Reshaping a minibinder for a DUF1579 protein

The target is a DUF1579 domain-containing protein from Planctomycetota, and this sequence may be just one domain of it.

Target: MEVTPCLDCLSAPAGTWTGLRVNPVSGESFPMSVEIDDGGRQFIGTVQTDEITFWRFSGHVVDGADFTADERAEWESALGREVTADLLLIEFEPETKLEGHFIRGTFRACIEDDAMTGIQVDGEYQHEFSLLWQS

Its binding site spans several strands and their adjoining loops, mixing aromatic, polar and charged side chains. The starting design is an 80-residue minibinder that faces it with helix 1, helix 2 and the loop between them.

Starting binder: SERIKKLYRHMKDGFVDYKHGPIRDEEEYLEYGRDYIKKAFPNLSEEEIDKLADILIKAFEKGELTEEEFEKIVEEFLNQ

The predicted pose of the binder on its target:
Amino acid sequence: MEVTPCLDCLSAPAGTWTGLRVNPVSGESFPMSVEIDDGGRQFIGTVQTDEITFWRFSGHVVDGADFTADERAEWESALGREVTADLLLIEFEPETKLEGHFIRGTFRACIEDDAMTGIQVDGEYQHEFSLLWQS
Amino acid sequence: SERIKKLYRHMKDGFVDYKHGPIRDEEEYLEYGRDYIKKAFPNLSEEEIDKLADILIKAFEKGELTEEEFEKIVEEFLNQ
């Protein structure tokens, strides 16, 4: 199977971002990291949500240029910012526990400059995160 | 101690997640508590871990539990 490269499509970079995940209800924050192995429009990696919890994830780029008005509103609400057509959006979900506790929900984020920012959502539950590129 | 303060932060966060999801029931919150207690105090027996987890969960269920109150409970448990 051959996939024709989409020269105008956004793709996720490989790399590691680290920073904090915050539970706005408890007021507590914990270390978080996201490592994307190889990048692309589909990708896998490792997410850490606290000192002891690590999971493998799979994810994909979300094309904001194709959003309906409702989709745009949902993503703008989740990210707390304007979503432009050229903003790199990703969505990923933990699949395999490596260490620690369970992780639930879906991670939605944008990558801009050296930052990855977003939320982890499971129904009404959410944690907010702000990570910086490390390598 | 720093270990007890870290344990408090994790169990406080977990209690919020238990009340609001994604920790769905008391059994999941108990497992959550046991994991962090074992990390904080690896020399405790499984029976001691279970007992401490039950004590701490019940303390959180009574109302807002301060770090000082939490530390006293843990210290008293460890010194008996």
């Amino acid at each position: 199977m051959e996939v024709t490269p989409c020269l105008d499509c956004l793709s996720a970079p490989a790399g590691t971002w680290t920073g904090l995940r915050v539970n706005p209800v408890s007021g507590e924050s914990f270390p978080m990291s996201v490592e994307i192995d190889d990048g692309g429009r589909q990708f896998i990696g490792t997410v850490q949500t606290d000192e002891i919890t690590f999971w493998r994830f799979s994810g994909h780029v979300v094309d904001g240029a194709d959003f309906t008005a409702d989709e745009r509103a949902e993503w703008e609400s989740a990210l707390g910012r304007e979503v432009t057509a050229d903003l790199l959006l990703i969505e990923f979900e933990p699949e395999t526990k490596l260490e620690g506790h369970f992780i639930r929900g879906t991670f939605r984020a944008c990558i801009e400059d050296d930052a990855m920012t977003g939320i982890q959502v499971d129904g009404e539950y959410q944690h907010e995160f702000s990570l910086l590129w490390q390598s | 101690s720093e270990r007890i303060k870290k344990l408090y932060r994790h169990m406080k966060d977990g209690f919020v997640d238990y009340k609001h999801g994604p920790i769905r029931d008391e059994e999941e919150y108990l497992e959550y508590g046991r994991d962090y207690i074992k990390k904080a105090f690896p020399n405790l027996s499984e029976e001691e871990i279970d007992k401490l987890a039950d004590i701490l969960i019940k303390a959180f269920e009574k109302g807002e539990l301060t770090e000082e109150e939490f530390e006293k409970i843990v210290e008293e448990f460890l010194n008996q």

Each variant makes a single substitution in the template, the best design so far. All structures and outcomes here are a model's predictions, not laboratory measurements.

1. G to I at position 21 is predicted to impair binding. This loop glycine only grazes the target's Y125, and with isoleucine the binder has no reliable placement. The loop may need glycine's flexibility or small size.

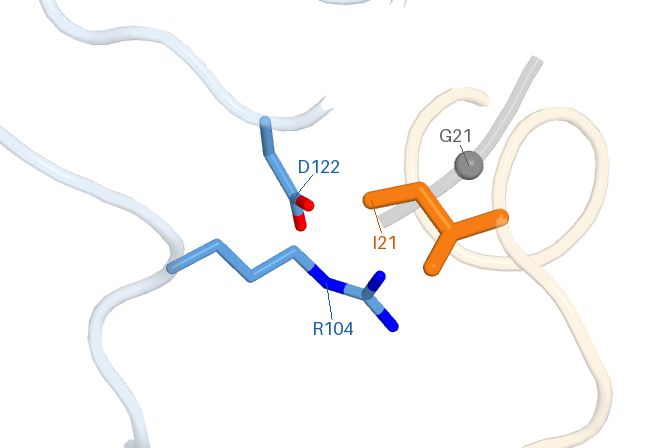
G to I at position 21 near target R104 and D122, with the old side chain gray, the new one orange and target residues blue. These views use one predicted model apiece and draw its polar contacts as dashes; some don't hold up in repeat predictions, and the text doesn't count them.

2. E to Q at position 31 leaves predicted affinity about the same. Neither side chain makes lasting contact with the target from this spot on helix 2, so the charge seems dispensable. The template keeps glutamate.

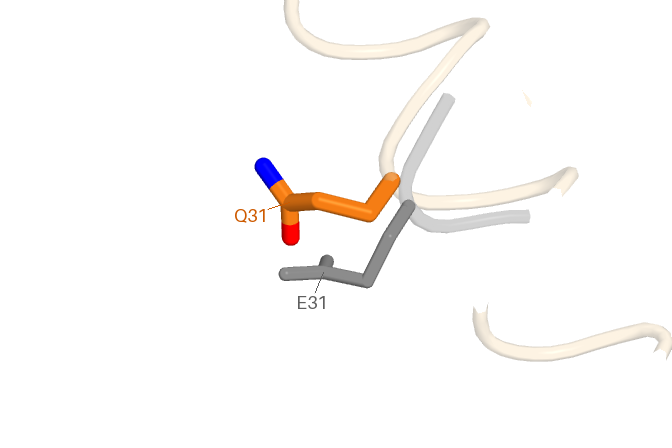
E to Q at position 31, with no target residue close enough to draw.

3. With Y to F at position 32, predicted binding holds steady. Phenylalanine rests against the target's H101 from helix 2 just as tyrosine does, suggesting that the hydroxyl adds little. The template is unchanged.

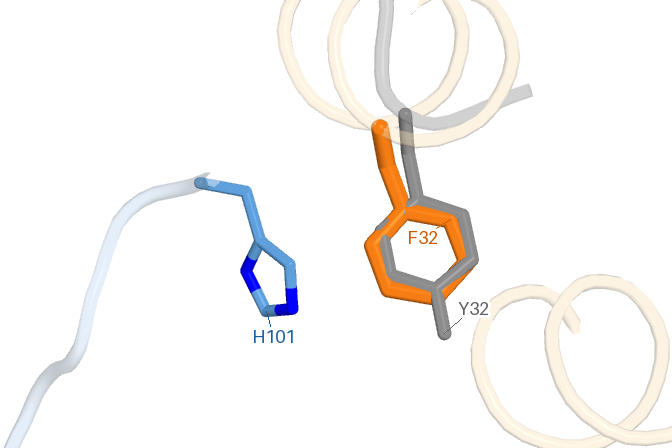
Y to F at position 32, beside target H101.

4. Y to T at position 32 performs much like the template in silico. The smaller threonine still touches the target's H101, so a ring does not appear essential. Tyrosine stays.

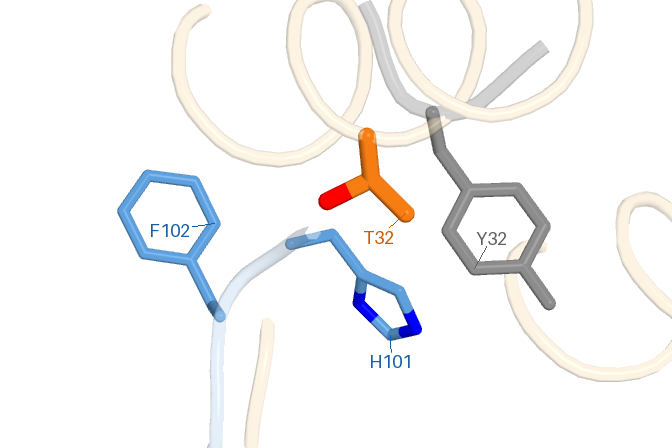
Y to T at position 32, with target H101 and F102.

5. K to Y at position 39 is predicted to improve binding. Lysine on helix 2 lies against the target's I52, while tyrosine covers both I52 and E51. A broad, rigid ring probably fits this loop better than a flexible, charged chain. This variant becomes the template.

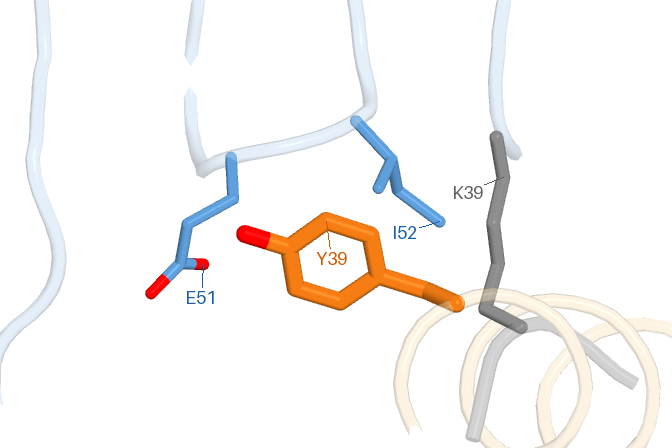
K to Y at position 39, with target E51 and I52.

6. Y to R at position 36 gives a poorer predicted binder. The helix 2 tyrosine hydrogen-bonds to the target's D50 and H101 and nestles against them and I52. Arginine offers only a salt bridge to D50, and the binder's Y39 loses touch with target E51. Charge pairing apparently cannot replace the ring's fit.

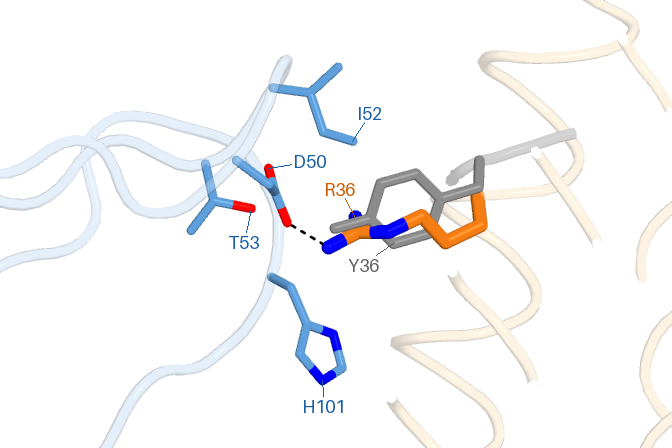
Y to R at position 36, among target D50, I52, T53 and H101.

7. After D to P at position 13, predicted affinity is far lower. Aspartate on helix 1 hydrogen-bonds to the target's N23 and S26 and sits against its E28 and F30. The proline variant finds no dependable binding arrangement. Proline cannot supply those side-chain bonds and probably distorts the helix too.

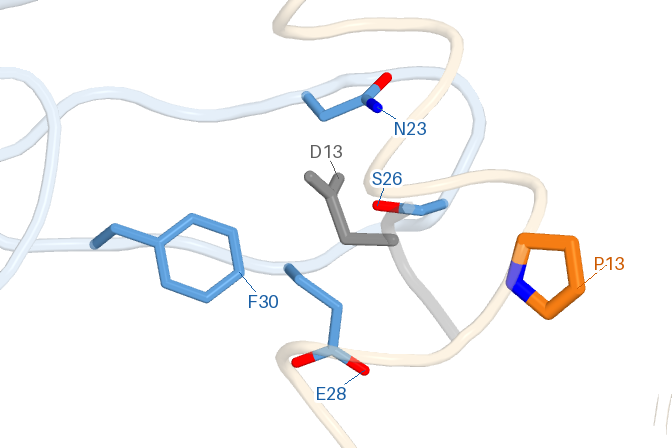
D to P at position 13, laid onto the earlier design's pose, with target N23, S26, E28 and F30.

8. D to N at position 13 makes little difference to predicted binding. Asparagine preserves the hydrogen bonds to target N23 and S26 and the contact with F30, although the binder's K12 loses its salt bridge to target E28. Hydrogen bonding seems to matter more here than charge. The template retains aspartate.

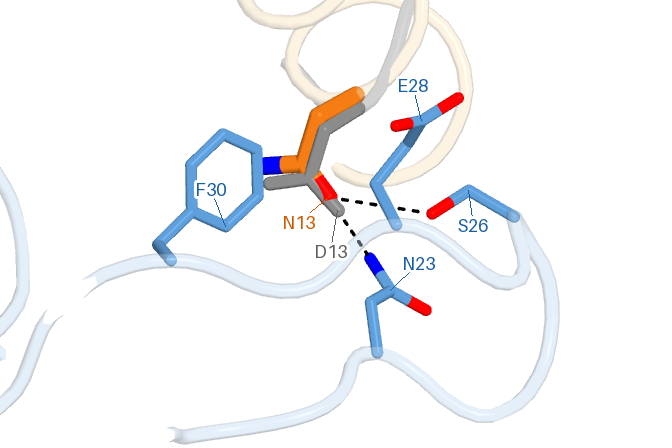
D to N at position 13, with target N23, S26, E28 and F30.

9. H to F at position 10 is predicted to bind about as well as the template. Both rings reach from helix 1 to the target's F30 and D50, but phenylalanine gives up histidine's hydrogen bond to target E51. Either that bond is minor or a more hydrophobic ring compensates. Histidine remains.

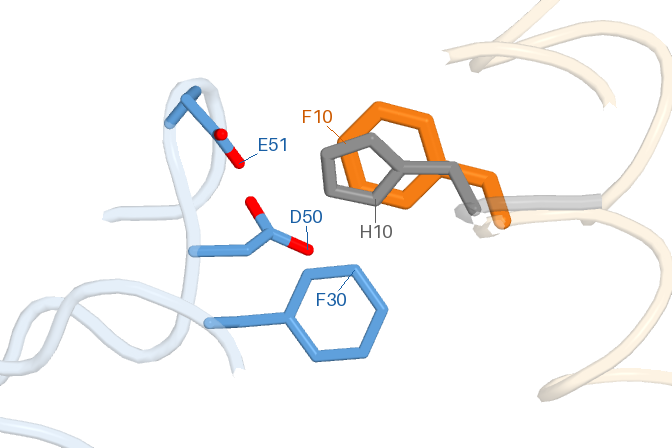
H to F at position 10, with target F30, D50 and E51.

10. Y to V at position 32 underperforms in silico. Tyrosine leans on the target's H101, whereas the valine variant cannot be placed with confidence. Threonine has nearly the same shape as valine and is tolerated, so neither size nor branching accounts for this, and the contacts leave it unexplained.

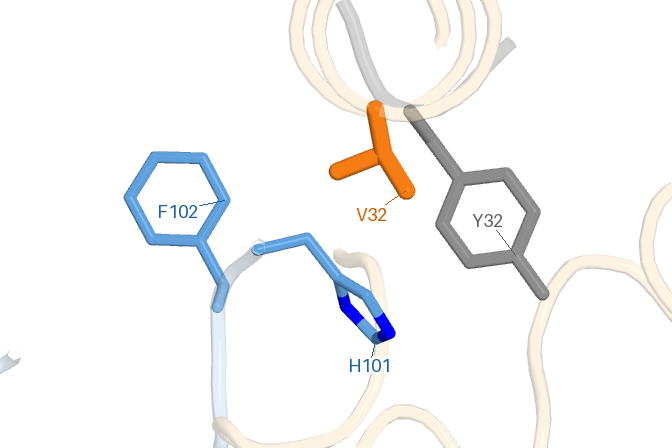
Y to V at position 32, laid onto the earlier design's pose, with target H101 and F102.

11. D to A at position 35 has no clear effect on predicted affinity. Aspartate on helix 2 merely brushes the target's I52, G100 and H101, while alanine settles against H101. Elsewhere, binder H20 meets target Y125 and binder E31 pairs with target K97, without evident benefit. Alanine is not adopted.

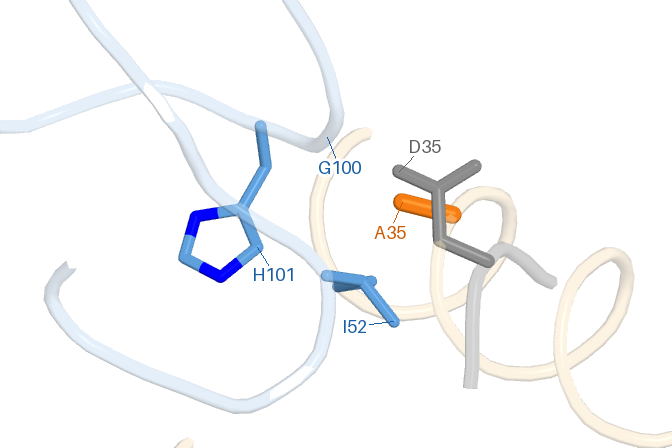
D to A at position 35, with target I52, G100 and H101.

12. D to L at position 35 yields a better predicted binder. Leucine turns aspartate's glancing approach into packing against target G100 and H101, and binder Y36 gains a hydrogen bond to target T53. Binder H20 also meets target Y125, as it does with alanine. Since removing the charge alone does little, the gain likely comes from leucine's extra nonpolar bulk. This is the new template.

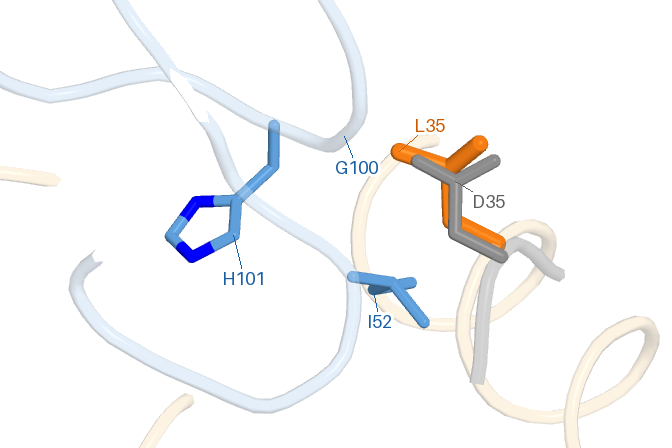
D to L at position 35, with target I52, G100 and H101.

13. R to K at position 9 is predicted to impair binding severely. Arginine on helix 1 lies along the target's E28 and forms a salt bridge with it. Lysine keeps the charge, yet no convincing complex emerges. Arginine's reach or flat guanidinium group may matter, though the contacts alone do not explain so large a drop.

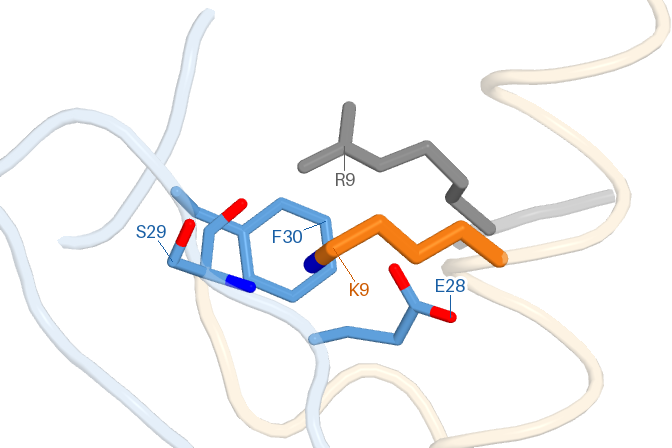
R to K at position 9, laid onto the earlier design's pose, with target E28, S29 and F30.

14. For V to L at position 16, predicted affinity is lower. Valine on helix 1 fits against target V25, S26 and Y125, and leucine keeps only S26. Binder K12 also parts from target E28, and binder H20 from target Y125. The longer side chain may nudge the helix out of place.

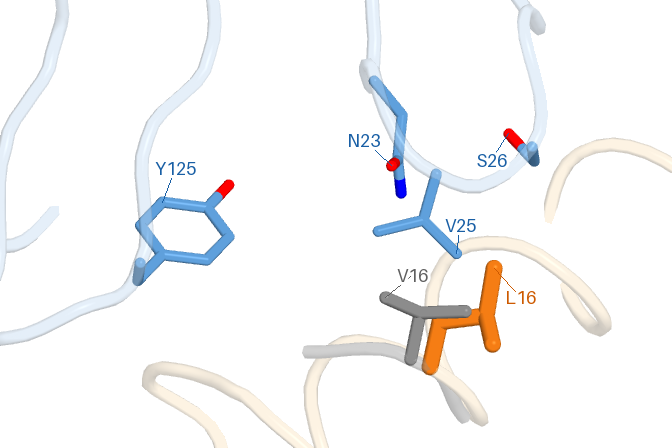
V to L at position 16, with target N23, V25, S26 and Y125.

15. The variant with Y to M at position 36 is predicted to bind worse. Methionine still touches target I52 but loses tyrosine's hydrogen bonds to D50, T53 and H101, along with its packing on D50 and H101. Together with the arginine result, this suggests that the spot suits a ring with a polar tip.

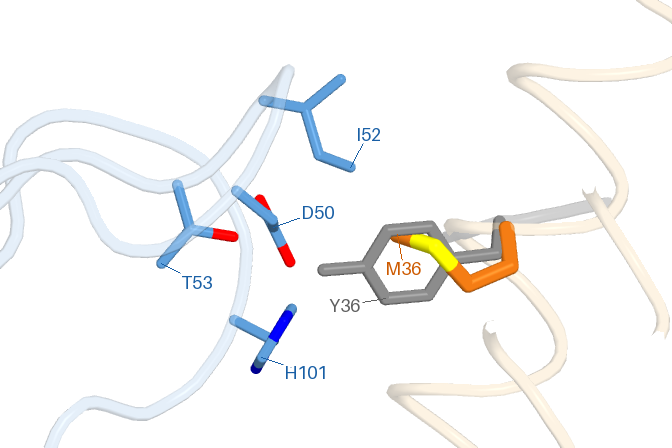
Y to M at position 36, among target D50, I52, T53 and H101.

16. V to P at position 16 underperforms by a wide margin in silico. Where valine sits against target V25, S26 and Y125, proline leaves the binder's position uncertain. As at position 13, it probably disrupts helix 1 by removing a backbone hydrogen bond donor.

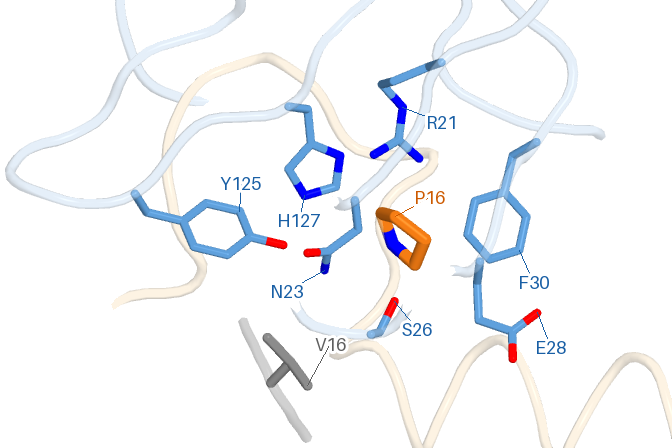
V to P at position 16, laid onto the earlier design's pose, with target residues including N23, S26 and Y125.

17. P to M at position 22 is predicted to improve binding greatly. The loop proline touches target D122 and Y125, and its backbone hydrogen-bonds to target R104. Methionine keeps that bond and the Y125 contact while trading D122 for Q120 and H127. Its long, pliable side chain plausibly covers strand surface that proline cannot reach. The variant takes over as the template.

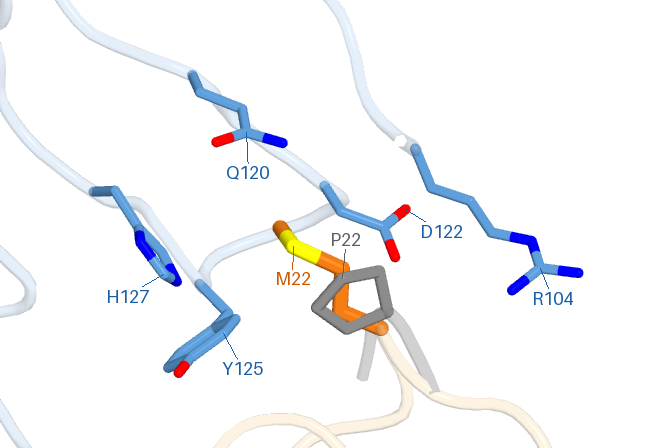
P to M at position 22, with target R104, Q120, D122, Y125 and H127.

18. D to T at position 17 makes a poorer predicted binder. In the template, this helix 1 aspartate hydrogen-bonds to target Y125 and H127, while threonine instead touches target V25. Binder R9 and K12 lose their packing on target E28, and new contacts from binder H20 do not make up for it. Threonine probably lacks the reach or charge these polar partners favor.

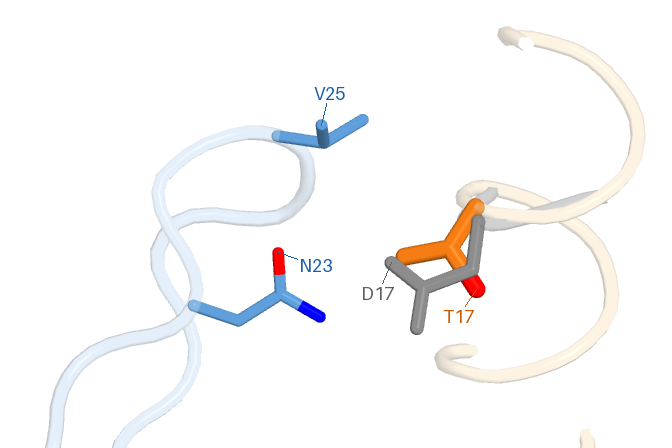
D to T at position 17, with the old binder laid onto the new pose, near target N23 and V25.

The best design is variant 17, which combines K to Y at position 39, D to L at position 35 and P to M at position 22. It is predicted to bind far better than the start, with a confidently modelled interface.

Final binder: SERIKKLYRHMKDGFVDYKHGMIRDEEEYLEYGRLYIKYAFPNLSEEEIDKLADILIKAFEKGELTEEEFEKIVEEFLNQ

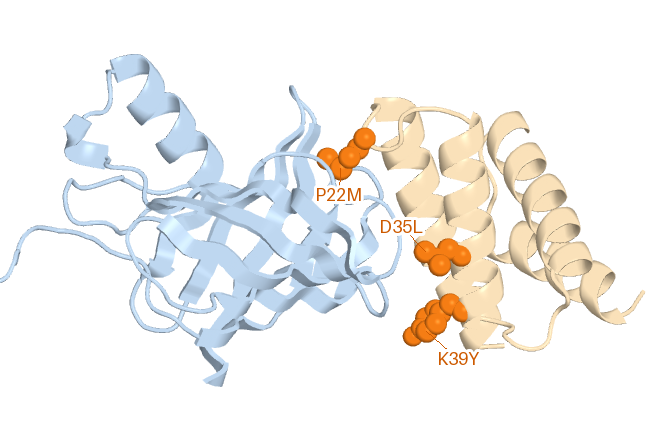
The final complex, with the target pale blue, the binder pale orange and side chains that differ from the start as orange spheres.

So what does this target want? On helix 1, the predictions favor arginine at position 9 against target E28, aspartate or asparagine at 13 for target N23 and S26, a compact valine at 16, and aspartate at 17 for target Y125 and H127. Either histidine or phenylalanine serves at 10. In the binder's loop, they favor glycine at 21 and methionine at 22, reaching target Q120, Y125 and H127.

On helix 2, they favor generous packing against the target loops around I52 and H101: leucine at 35, tyrosine at 39, and a tyrosine at 36 that also hydrogen-bonds to target D50, T53 and H101. Position 31 accepts glutamine, and 32 accepts phenylalanine or threonine but not valine.

The predictions argue against proline at 13 or 16, isoleucine at 21, threonine at 17, and arginine or methionine at 36. Even conservative substitutions deserve caution, since lysine at 9 and leucine at 16 both lower predicted affinity.